Residue-level analysis of a nanobody against the sulfurtransferase of Halalkalibacter akibai

Target, sulfurtransferase (possibly one domain of the full protein): MPVNGINYFDLESDQLRKEVVLVDVRDYNGATKLPVEGVIHLPFAYIKRHFREIKSKEVVLVVSDPILLNLSVRFLRRKGFHVIGCYRPDHLVIQESEVKQVKA
Starting nanobody, 115 residues: QVQLQESGGGLVQAGGSLRLSCAVSGITISTYYLYWYRQAPGKQRELVAIITTNGRTYYADSAKGRFTISRDNTKNTVYLQMDNLKPEDTAVYYCNADDDDDDYWGQGTQVTVSS

Predicted starting complex, target first:
């Protein structure tokens, strides 16, 4: 299912408001290999049990791929979170085709 | 009354294969995301695989390349094919169906992989 309203962030250049929580939903291996600072690390495999640990309803997701993005946005929106964007540390070329699916 | 009933678990040697089935009654699965989770003793329940309403799949790293989730909407059934099983795959396996409003779980089937 496509996901609307998701911005792709570049954490090197984009500034997040202090109230926005950066939630890394990647599995342990991905997060260890390409760490992102300042995250709450909640792998999607465990998110049904642990989403209440996210202290803010406004979140940006760290993801490895568009399928994980879609699944995470779907889950968190159902729990009342406002997912305003995502960051993919492993980059960028796939992003254009995935953005078209997310917006459709 | 919605019921998810797993079957196909059992004891298997490392390197072997099992096919789990989850027969669903009380809903039509075609509009549901379908999941397999597992829980080993002393560990928290973890995702294994997802198949979406349009057939896209997602796998936890521990399952990639070895497990295949599938669905048969005409039989109202979801499957997990598990190949090259390892002792660390020993767990109770649960099927799960959700949509925007509902979250249904099965009772689980035991898979035991001996070395």
């Amino acid at each position: 299912m496509p996901v609307n309203g998701i911005n792709y962030f570049d954490l090197e250049s984009d500034q997040l408001r202090k109230e926005v929580v950066l939630v890394d939903v990647r599995d342990y291996n991905g997060a260890t290999k390409l760490p992102v600072e300042g995250v709450i690390h909640l792998p999607f495999a465990y998110i049904k049990r642990h989403f209440r640990e996210i202290k803010s309803k406004e979140v940006v997701l760290v993801v490895s791929d568009p399928i994980l993005l879609n699944l995470s946005v779907r889950f968190l929106r159902r729990k009342g979170f406002h997912v305003i964007g995502c960051y993919r540390p492993d980059h960028l070329v796939i992003q254009e085709s995935e953005v078209k699916q997310v917006k459709a | 009354q919605v019921q998810l009933q797993e079957s196909g678990g059992g004891l298997v040697q490392a390197g072997g294969s099992l096919r789990l089935s989850c027969a669903v009654s009380g809903i039509t699965i075609s509009t549901y995301y379908l999941y397999w989770y597992r829980q080993a003793p002393g560990k928290q329940r973890e995702l294994v695989a997802i198949i979406t309403t349009n057939g896209r799949t997602y796998y936890a790293d521990s399952a990639k390349g070895r497990f295949t989730i599938s669905r048969d909407n005409t039989k109202n059934t979801v499957y997990l094919q598990m190949d090259n099983l390892k002792p660390e795959d020993t767990a109770v396996y649960y099927c799960n169906a959700d949509d925007d409003d509902d979250d249904y779980w099965g009772q689980g089937t035991q898979v035991t992989v001996s070395s």

Residues are numbered sequentially along each chain as shown, not by an antibody numbering scheme. All structures here are computed models, and every change in binding is a prediction, not a measurement.

The modelled site on the target combines two kinds of surface. Helical residues I67, L68, L71 and F75, with F44 and A45 from a loop, offer apolar contacts. Around them lie the basic residues K48, R74 and R78, while D27 and D65 add local negative charge. In the starting nanobody, CDR1 residues Y33 and Y35 reach L71 and R74, CDR2 residues I50 and Y58 cover the apolar helix, and an aspartate-rich CDR3 faces the basic residues. Framework residues 44 to 47 lie along the loop from F44 to Y46. Each candidate below is compared with the current lead, which at the outset is the starting nanobody.

1. The first candidate carries Y33N/I50F. In the starting nanobody, Y33 in CDR1 lies against the target's L71 and R74, and I50 in CDR2 against F44 and L71. The pair is expected to reduce affinity greatly, so the starting nanobody remains the current lead. The model gives no reliable placement for either new side chain. Asparagine offers less apolar surface than tyrosine, which may contribute, but the two effects cannot be separated.

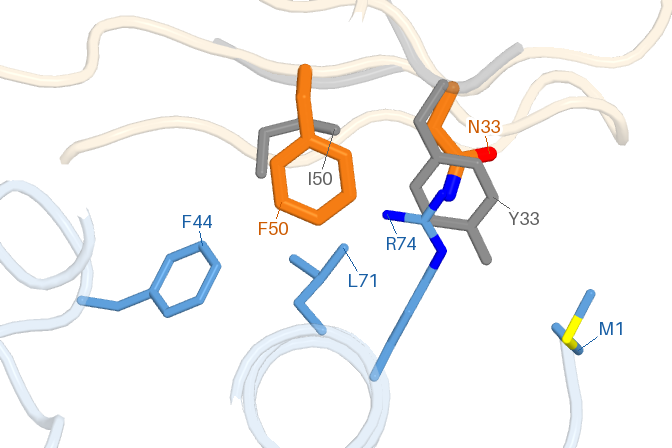
Y33N and I50F laid onto the earlier pose, with the old side chains in gray, the new ones in orange and target residues M1, F44, L71 and R74 in blue. The close-ups each come from a single predicted structure, whose polar contacts are dashed; some don't hold up in repeat predictions, and the text doesn't count them.

2. The second candidate, Y33F/I50F, changes the same two positions, whose side chains contact the target's L71, R74 and F44. Here residue 33 stays aromatic and loses only its hydroxyl. Affinity is expected to fall greatly, and the current lead is unchanged. The new contacts are again unresolved. Phenylalanine is bulkier than isoleucine and may fit poorly at position 50, although this pair does not isolate that substitution.

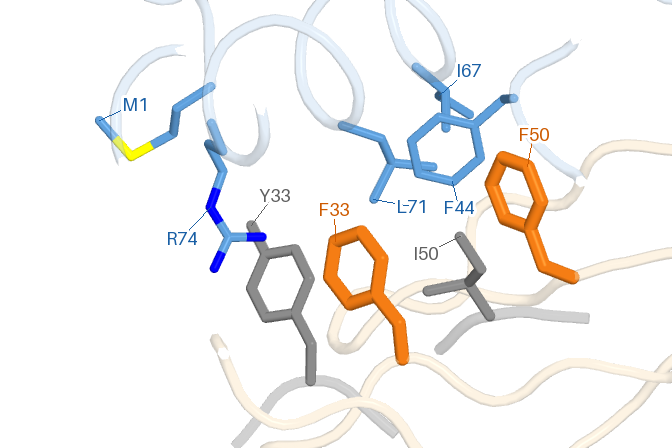
Y33F and I50F, shown with target residues M1, F44, I67, L71 and R74.

3. The third candidate combines Y35I in CDR1 with D98W in CDR3. Y35 hydrogen-bonds to the target's R74, and D98 forms salt bridges with K48, R74 and R78. Together the substitutions are expected to enhance affinity, and this candidate becomes the current lead. The binding pose shifts. I35 only grazes F44, whereas W98 lies against K48, L71 and F75. Elsewhere, Y37 moves from K48 to A45, I50 gains I67, and R45 gains a backbone hydrogen bond to Y46, while Q44 and E46 lose hydrogen bonds to H50 and Y46. The large aromatic surface of tryptophan probably compensates for the lost charge, but the pair is not separated.

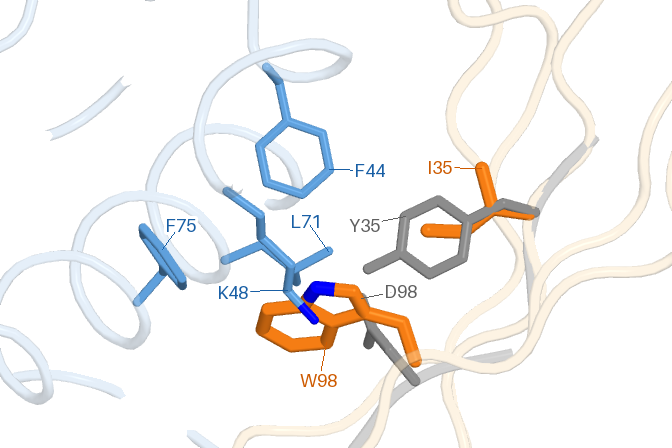
Y35I and D98W, with the old binder laid onto the new pose and target residues F44, K48, L71 and F75 drawn.

4. The next candidate makes a single substitution, I35E, in CDR1. I35 makes only slight contact with the target's F44. The change is expected to reduce affinity greatly, so I35 is retained in the current lead. No dependable contact is modelled for E35. A likely reason is that a charged carboxylate is poorly suited to a position beside an aromatic ring.

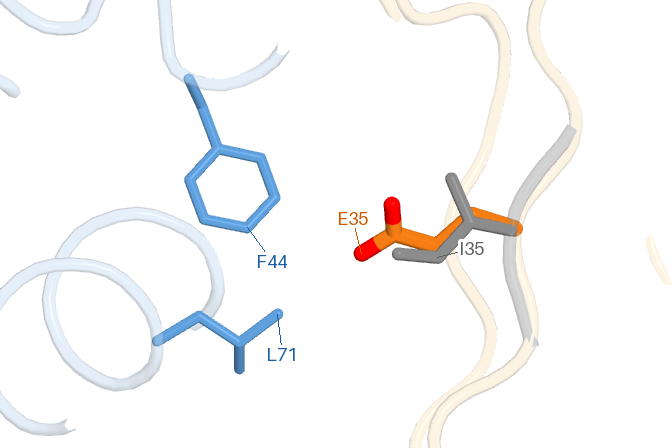
I35E laid onto the earlier pose, with target residues F44 and L71 drawn.

5. This candidate carries Y58N in CDR2 and D101E in CDR3. Y58 covers the target's D65, I67 and L68, and D101 forms a salt bridge with R78. Predicted affinity is essentially unchanged, and the current lead stands. N58 gives up I67 and L68 but gains a hydrogen bond to D65, while E101 keeps the salt bridge. Y33 also reaches I67, whereas Q44 and R45 lose contacts with Y46 and E46 comes near the like-charged D27. The new polar contact may offset the lost apolar ones.

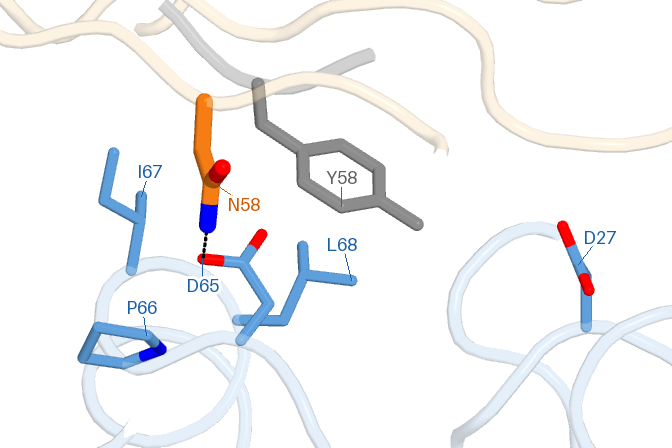
Y58N, shown with target residues D27, D65, P66, I67 and L68.

6. Here T52S in CDR2 is paired with D103I in CDR3. T52 touches the target's I67, and D103 both contacts K48 and forms a salt bridge with it. The pair is expected to reduce affinity, leaving the current lead in place. S52 has no lasting contact with the target, and I103 still lies against K48 but without the salt bridge. Y33 gains contact with I67. Loss of the charge pairing is a plausible cause, though the serine may also contribute.

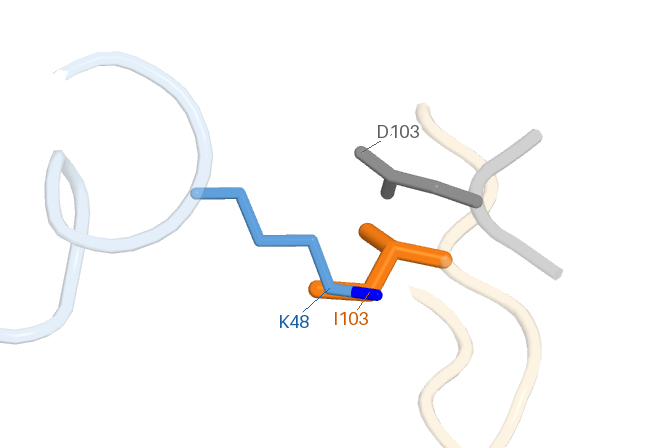
D103I, shown with target residue K48.

7. This candidate makes one CDR3 substitution, D101Y, at the residue that forms a salt bridge with the target's R78. It is expected to leave affinity about the same, and D101 stays in the current lead. Y101 lies against R78 in place of the salt bridge, and R45 gains contact with Y46. Aromatic contact with the arginine may make up for the missing charge.

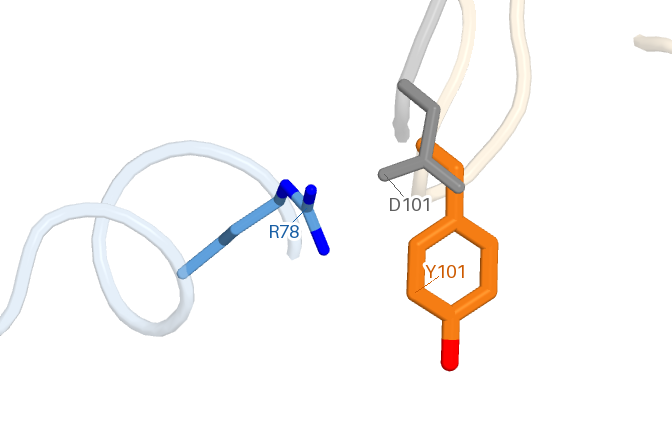
D101Y, shown with target residue R78.

8. Two CDR2 substitutions, R56G/Y58R, are made together. R56 lies on the target's I67, and its side chain hydrogen-bonds to the backbone of K103; Y58 covers D65, I67 and L68. The candidate is expected to reduce affinity, so the current lead is kept. G56 loses its contacts. R58 gains a salt bridge with D65 and keeps I67, but loses L68. Y33 gains I67 and E46 a hydrogen bond to N29, while Q44 leaves Y46. The new charge pairing apparently does not repay the surface given up across the two positions.

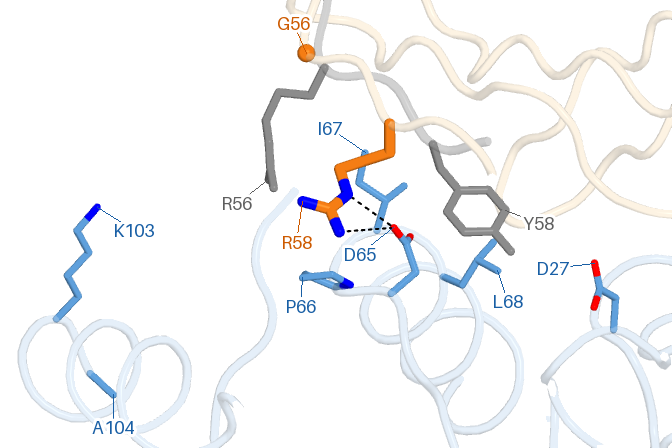
R56G and Y58R, shown with target residues D27, D65, P66, I67, L68, K103 and A104.

9. T57M in CDR2 is combined with W98T in CDR3. T57 makes marginal contact with the target's I67, while W98 covers K48, L71 and F75. Affinity is expected to drop, and the current lead does not change. M57 is as marginal as T57 was, and T98 hydrogen-bonds to K48 but no longer reaches L71 or F75. The smaller, more polar threonine probably leaves this apolar surface less well covered.

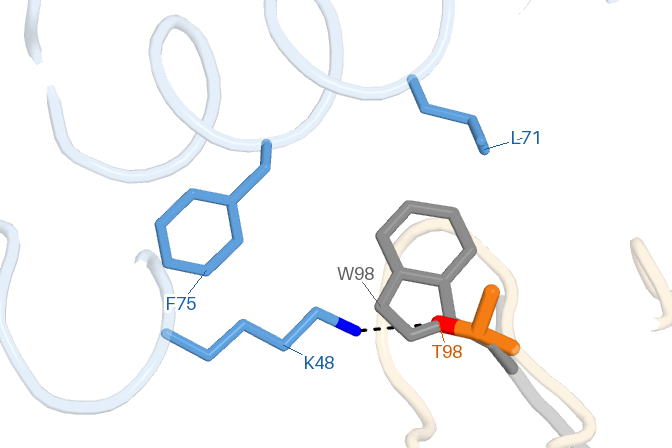
W98T, shown with target residues K48, L71 and F75.

10. This candidate carries T52M/Y58V, both in CDR2. T52 touches the target's I67, and Y58 covers D65, I67 and L68. A large reduction in affinity is expected, and the current lead remains. Neither new side chain has a reliable modelled position. Valine is much smaller than tyrosine and may cover less of the helix, but the contribution of M52 is unknown.

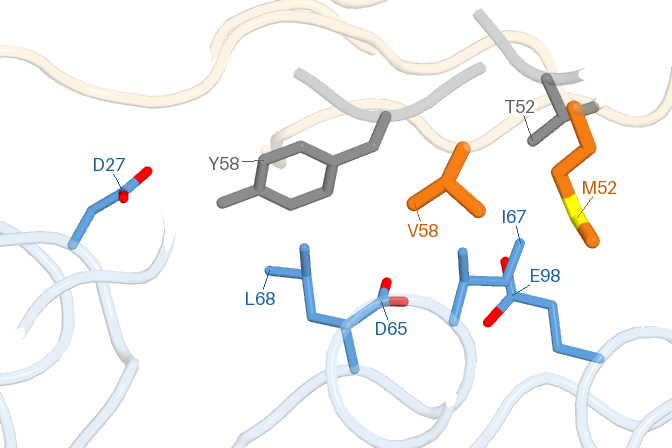
T52M and Y58V, shown with target residues D27, D65, I67, L68 and E98.

11. Y33I in CDR1 is joined by N54G in CDR2. In the current lead, the side chain of Y33 hydrogen-bonds to the backbone of the target's M1 and to R74 and also lies on L71; N54 has only a glancing contact with A104. The pair is expected to enhance affinity and becomes the current lead. I33 keeps L71 alone, and G54 has no lasting contact. The contacts do not explain the gain, since they are fewer than before, and neither substitution can be credited separately.

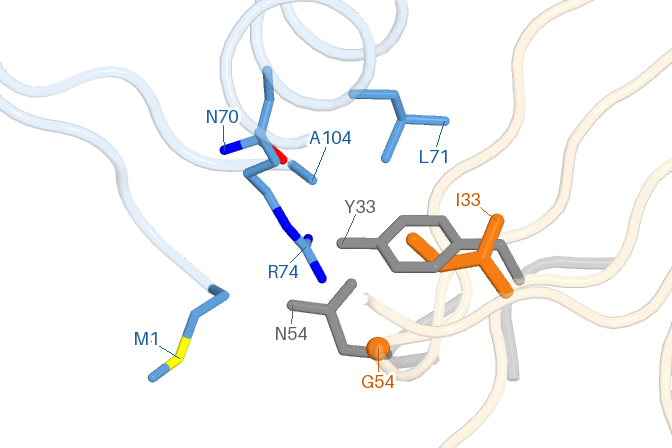
Y33I and N54G, shown with target residues M1, N70, L71, R74 and A104.

12. I50K/Y58F alters two CDR2 positions. I50 lies on the target's I67 and L71, and Y58 on D65, I67 and L68. Affinity is expected to fall greatly, so the current lead carries on unchanged. No reliable contacts are modelled for the new residues. A charged lysine is a poor match for the apolar I67 and L71, which may account for much of the loss, although Y58F is untested alone.

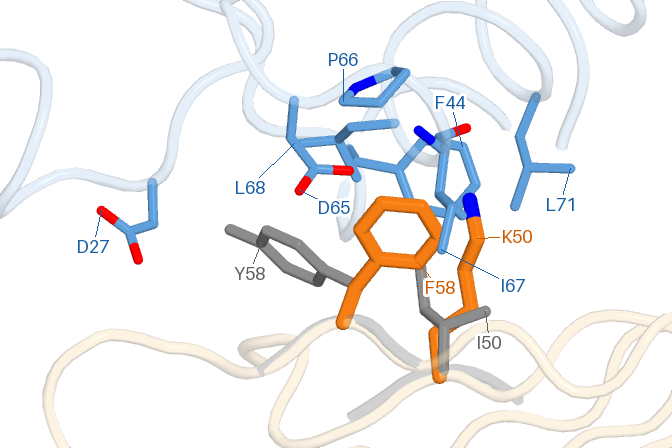
I50K and Y58F laid onto the earlier pose, with target residues D27, F44, D65, P66, I67, L68 and L71 drawn.

13. A single CDR3 substitution, D100N, is examined next. D100 forms a salt bridge with the target's R74, contacts R78 and hydrogen-bonds to R78 through its own backbone. The change is expected to reduce affinity greatly, and D100 remains in the current lead. N100 keeps only the contact with R78. Q44 gains Y28, I50 loses I67, and D61 is no longer near the like-charged D27. With size nearly constant, the loss of negative charge is the likeliest reason.

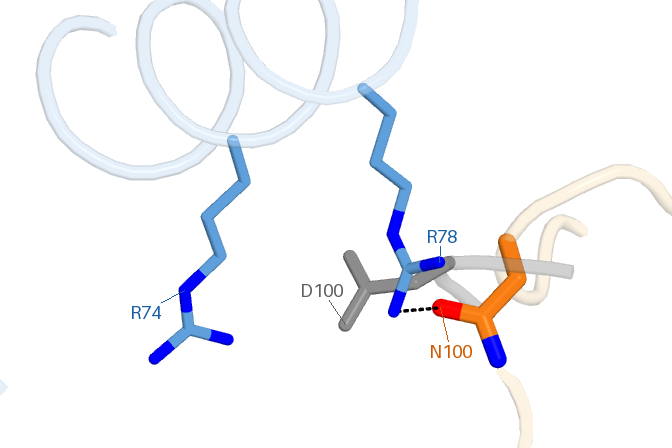
D100N, shown with target residues R74 and R78.

14. I33R in CDR1 is paired with D101K in CDR3. I33 lies on the target's L71, and D101 forms a salt bridge with R78. The candidate is expected to reduce affinity greatly; the current lead is retained. The model does not settle either new side chain. Adding positive charge near R74 and R78 probably causes repulsion, but the share due to each substitution is unclear.

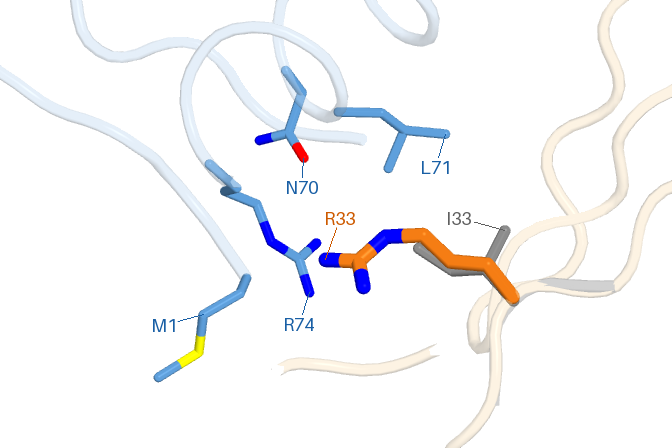
I33R laid onto the earlier pose, with target residues M1, N70, L71 and R74 drawn.

15. D100E lengthens the acidic CDR3 side chain that pairs with the target's R74 and contacts R78. The substitution is expected to enhance affinity, and this candidate becomes the current lead. E100 keeps the salt bridge with R74 and lies against both arginines, though the backbone hydrogen bond to R78 is lost. I35 and W98 gain fuller contact with F44, and D99 gains a backbone hydrogen bond to K48; D103 loses its salt bridge with K48, and D61 moves away from D27. The longer side chain probably preserves the charge while covering more of R74.

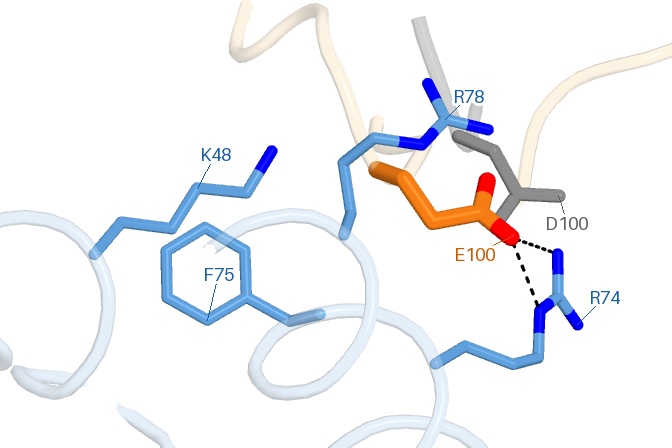
D100E, shown with target residues K48, R74, F75 and R78.

16. Y58E is a lone CDR2 substitution at the residue covering the target's D65, I67 and L68. It is expected to reduce affinity greatly, so Y58 stays in the current lead. E58 still touches D65 and I67 but loses L68. L47 and I50 gain L68, I50 loses L71, and E46 comes near the like-charged D27. Repulsion between E58 and D65 is the most likely reason.

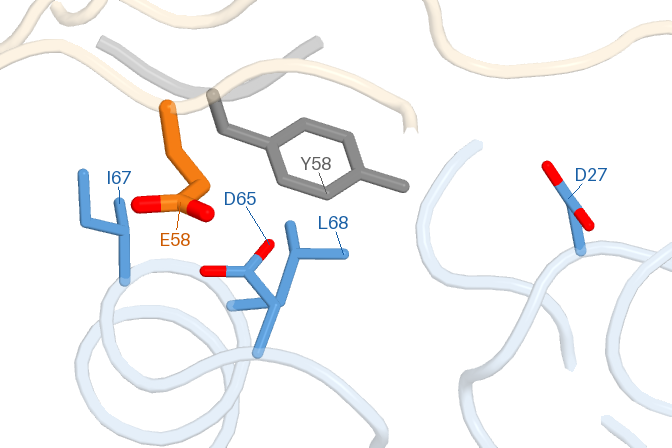
Y58E, shown with target residues D27, D65, I67 and L68.

17. Y58R in CDR2 is combined with E100S in CDR3. Y58 covers the target's D65, I67 and L68, while E100 pairs with R74 and lies against R78. The pair is expected to reduce affinity greatly and does not replace the current lead. Neither new side chain is placed reliably. Serine cannot supply the negative charge that faces R74, a probable factor, but Y58R may also contribute.

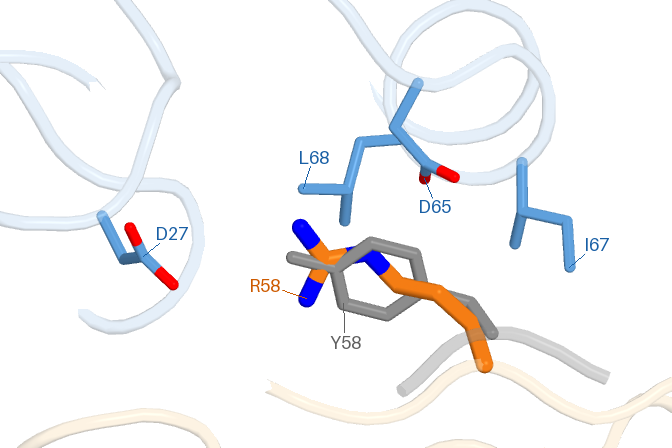
Y58R, shown with target residues D27, D65, I67 and L68.

The best design overall is therefore the candidate of paragraph 15, which differs from the starting nanobody by Y33I, Y35I, N54G, D98W and D100E. Its affinity is expected to be far higher than that of the starting nanobody.

Final nanobody: QVQLQESGGGLVQAGGSLRLSCAVSGITISTYILIWYRQAPGKQRELVAIITTGGRTYYADSAKGRFTISRDNTKNTVYLQMDNLKPEDTAVYYCNAWDEDDDYWGQGTQVTVSS

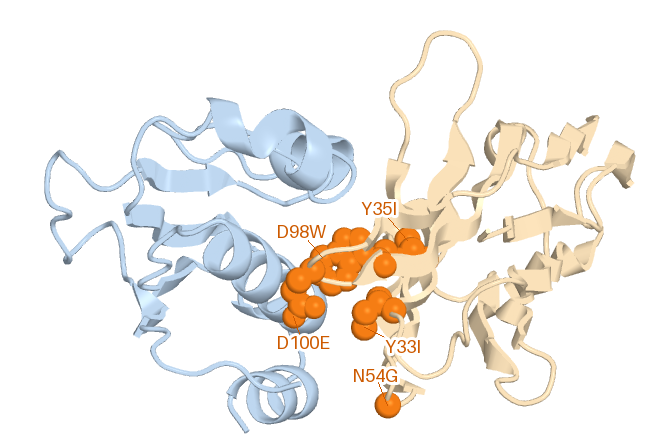
The whole final complex, with the target in pale blue, the binder in pale orange and the side chains that differ from the start as orange spheres.

Taken together, the predictions favor a binder that sets apolar and aromatic side chains on the target's F44, I67, L68, L71 and F75 and places acidic ones opposite its basic residues. At position 98, tryptophan is favored over aspartate and threonine, though both comparisons include a second substitution. Position 100 calls for negative charge: asparagine alone is costly, and glutamate is preferred to aspartate. Position 101 is more permissive, since tyrosine matches aspartate, and glutamate does so alongside Y58N; lysine appears only in a poor pair. Aspartate is the safer choice at 103, although the one alternative is tested together with T52S.

In CDR2, tyrosine at 58 is the best supported choice. Glutamate is clearly unfavorable near D65, asparagine is tolerated alongside D101E, and arginine, valine and phenylalanine appear only in pairs with lower predicted affinity. Isoleucine at 50 and threonine at 52 are worth keeping, with the same reservation about pairs. In CDR1, isoleucine suits 33 and 35, although each arrives with a partner; glutamate at 35 is strongly disfavored on its own. The predictions thus advise against acidic side chains near D65, added positive charge near R74 and R78, and loss of the negative charge that faces R74.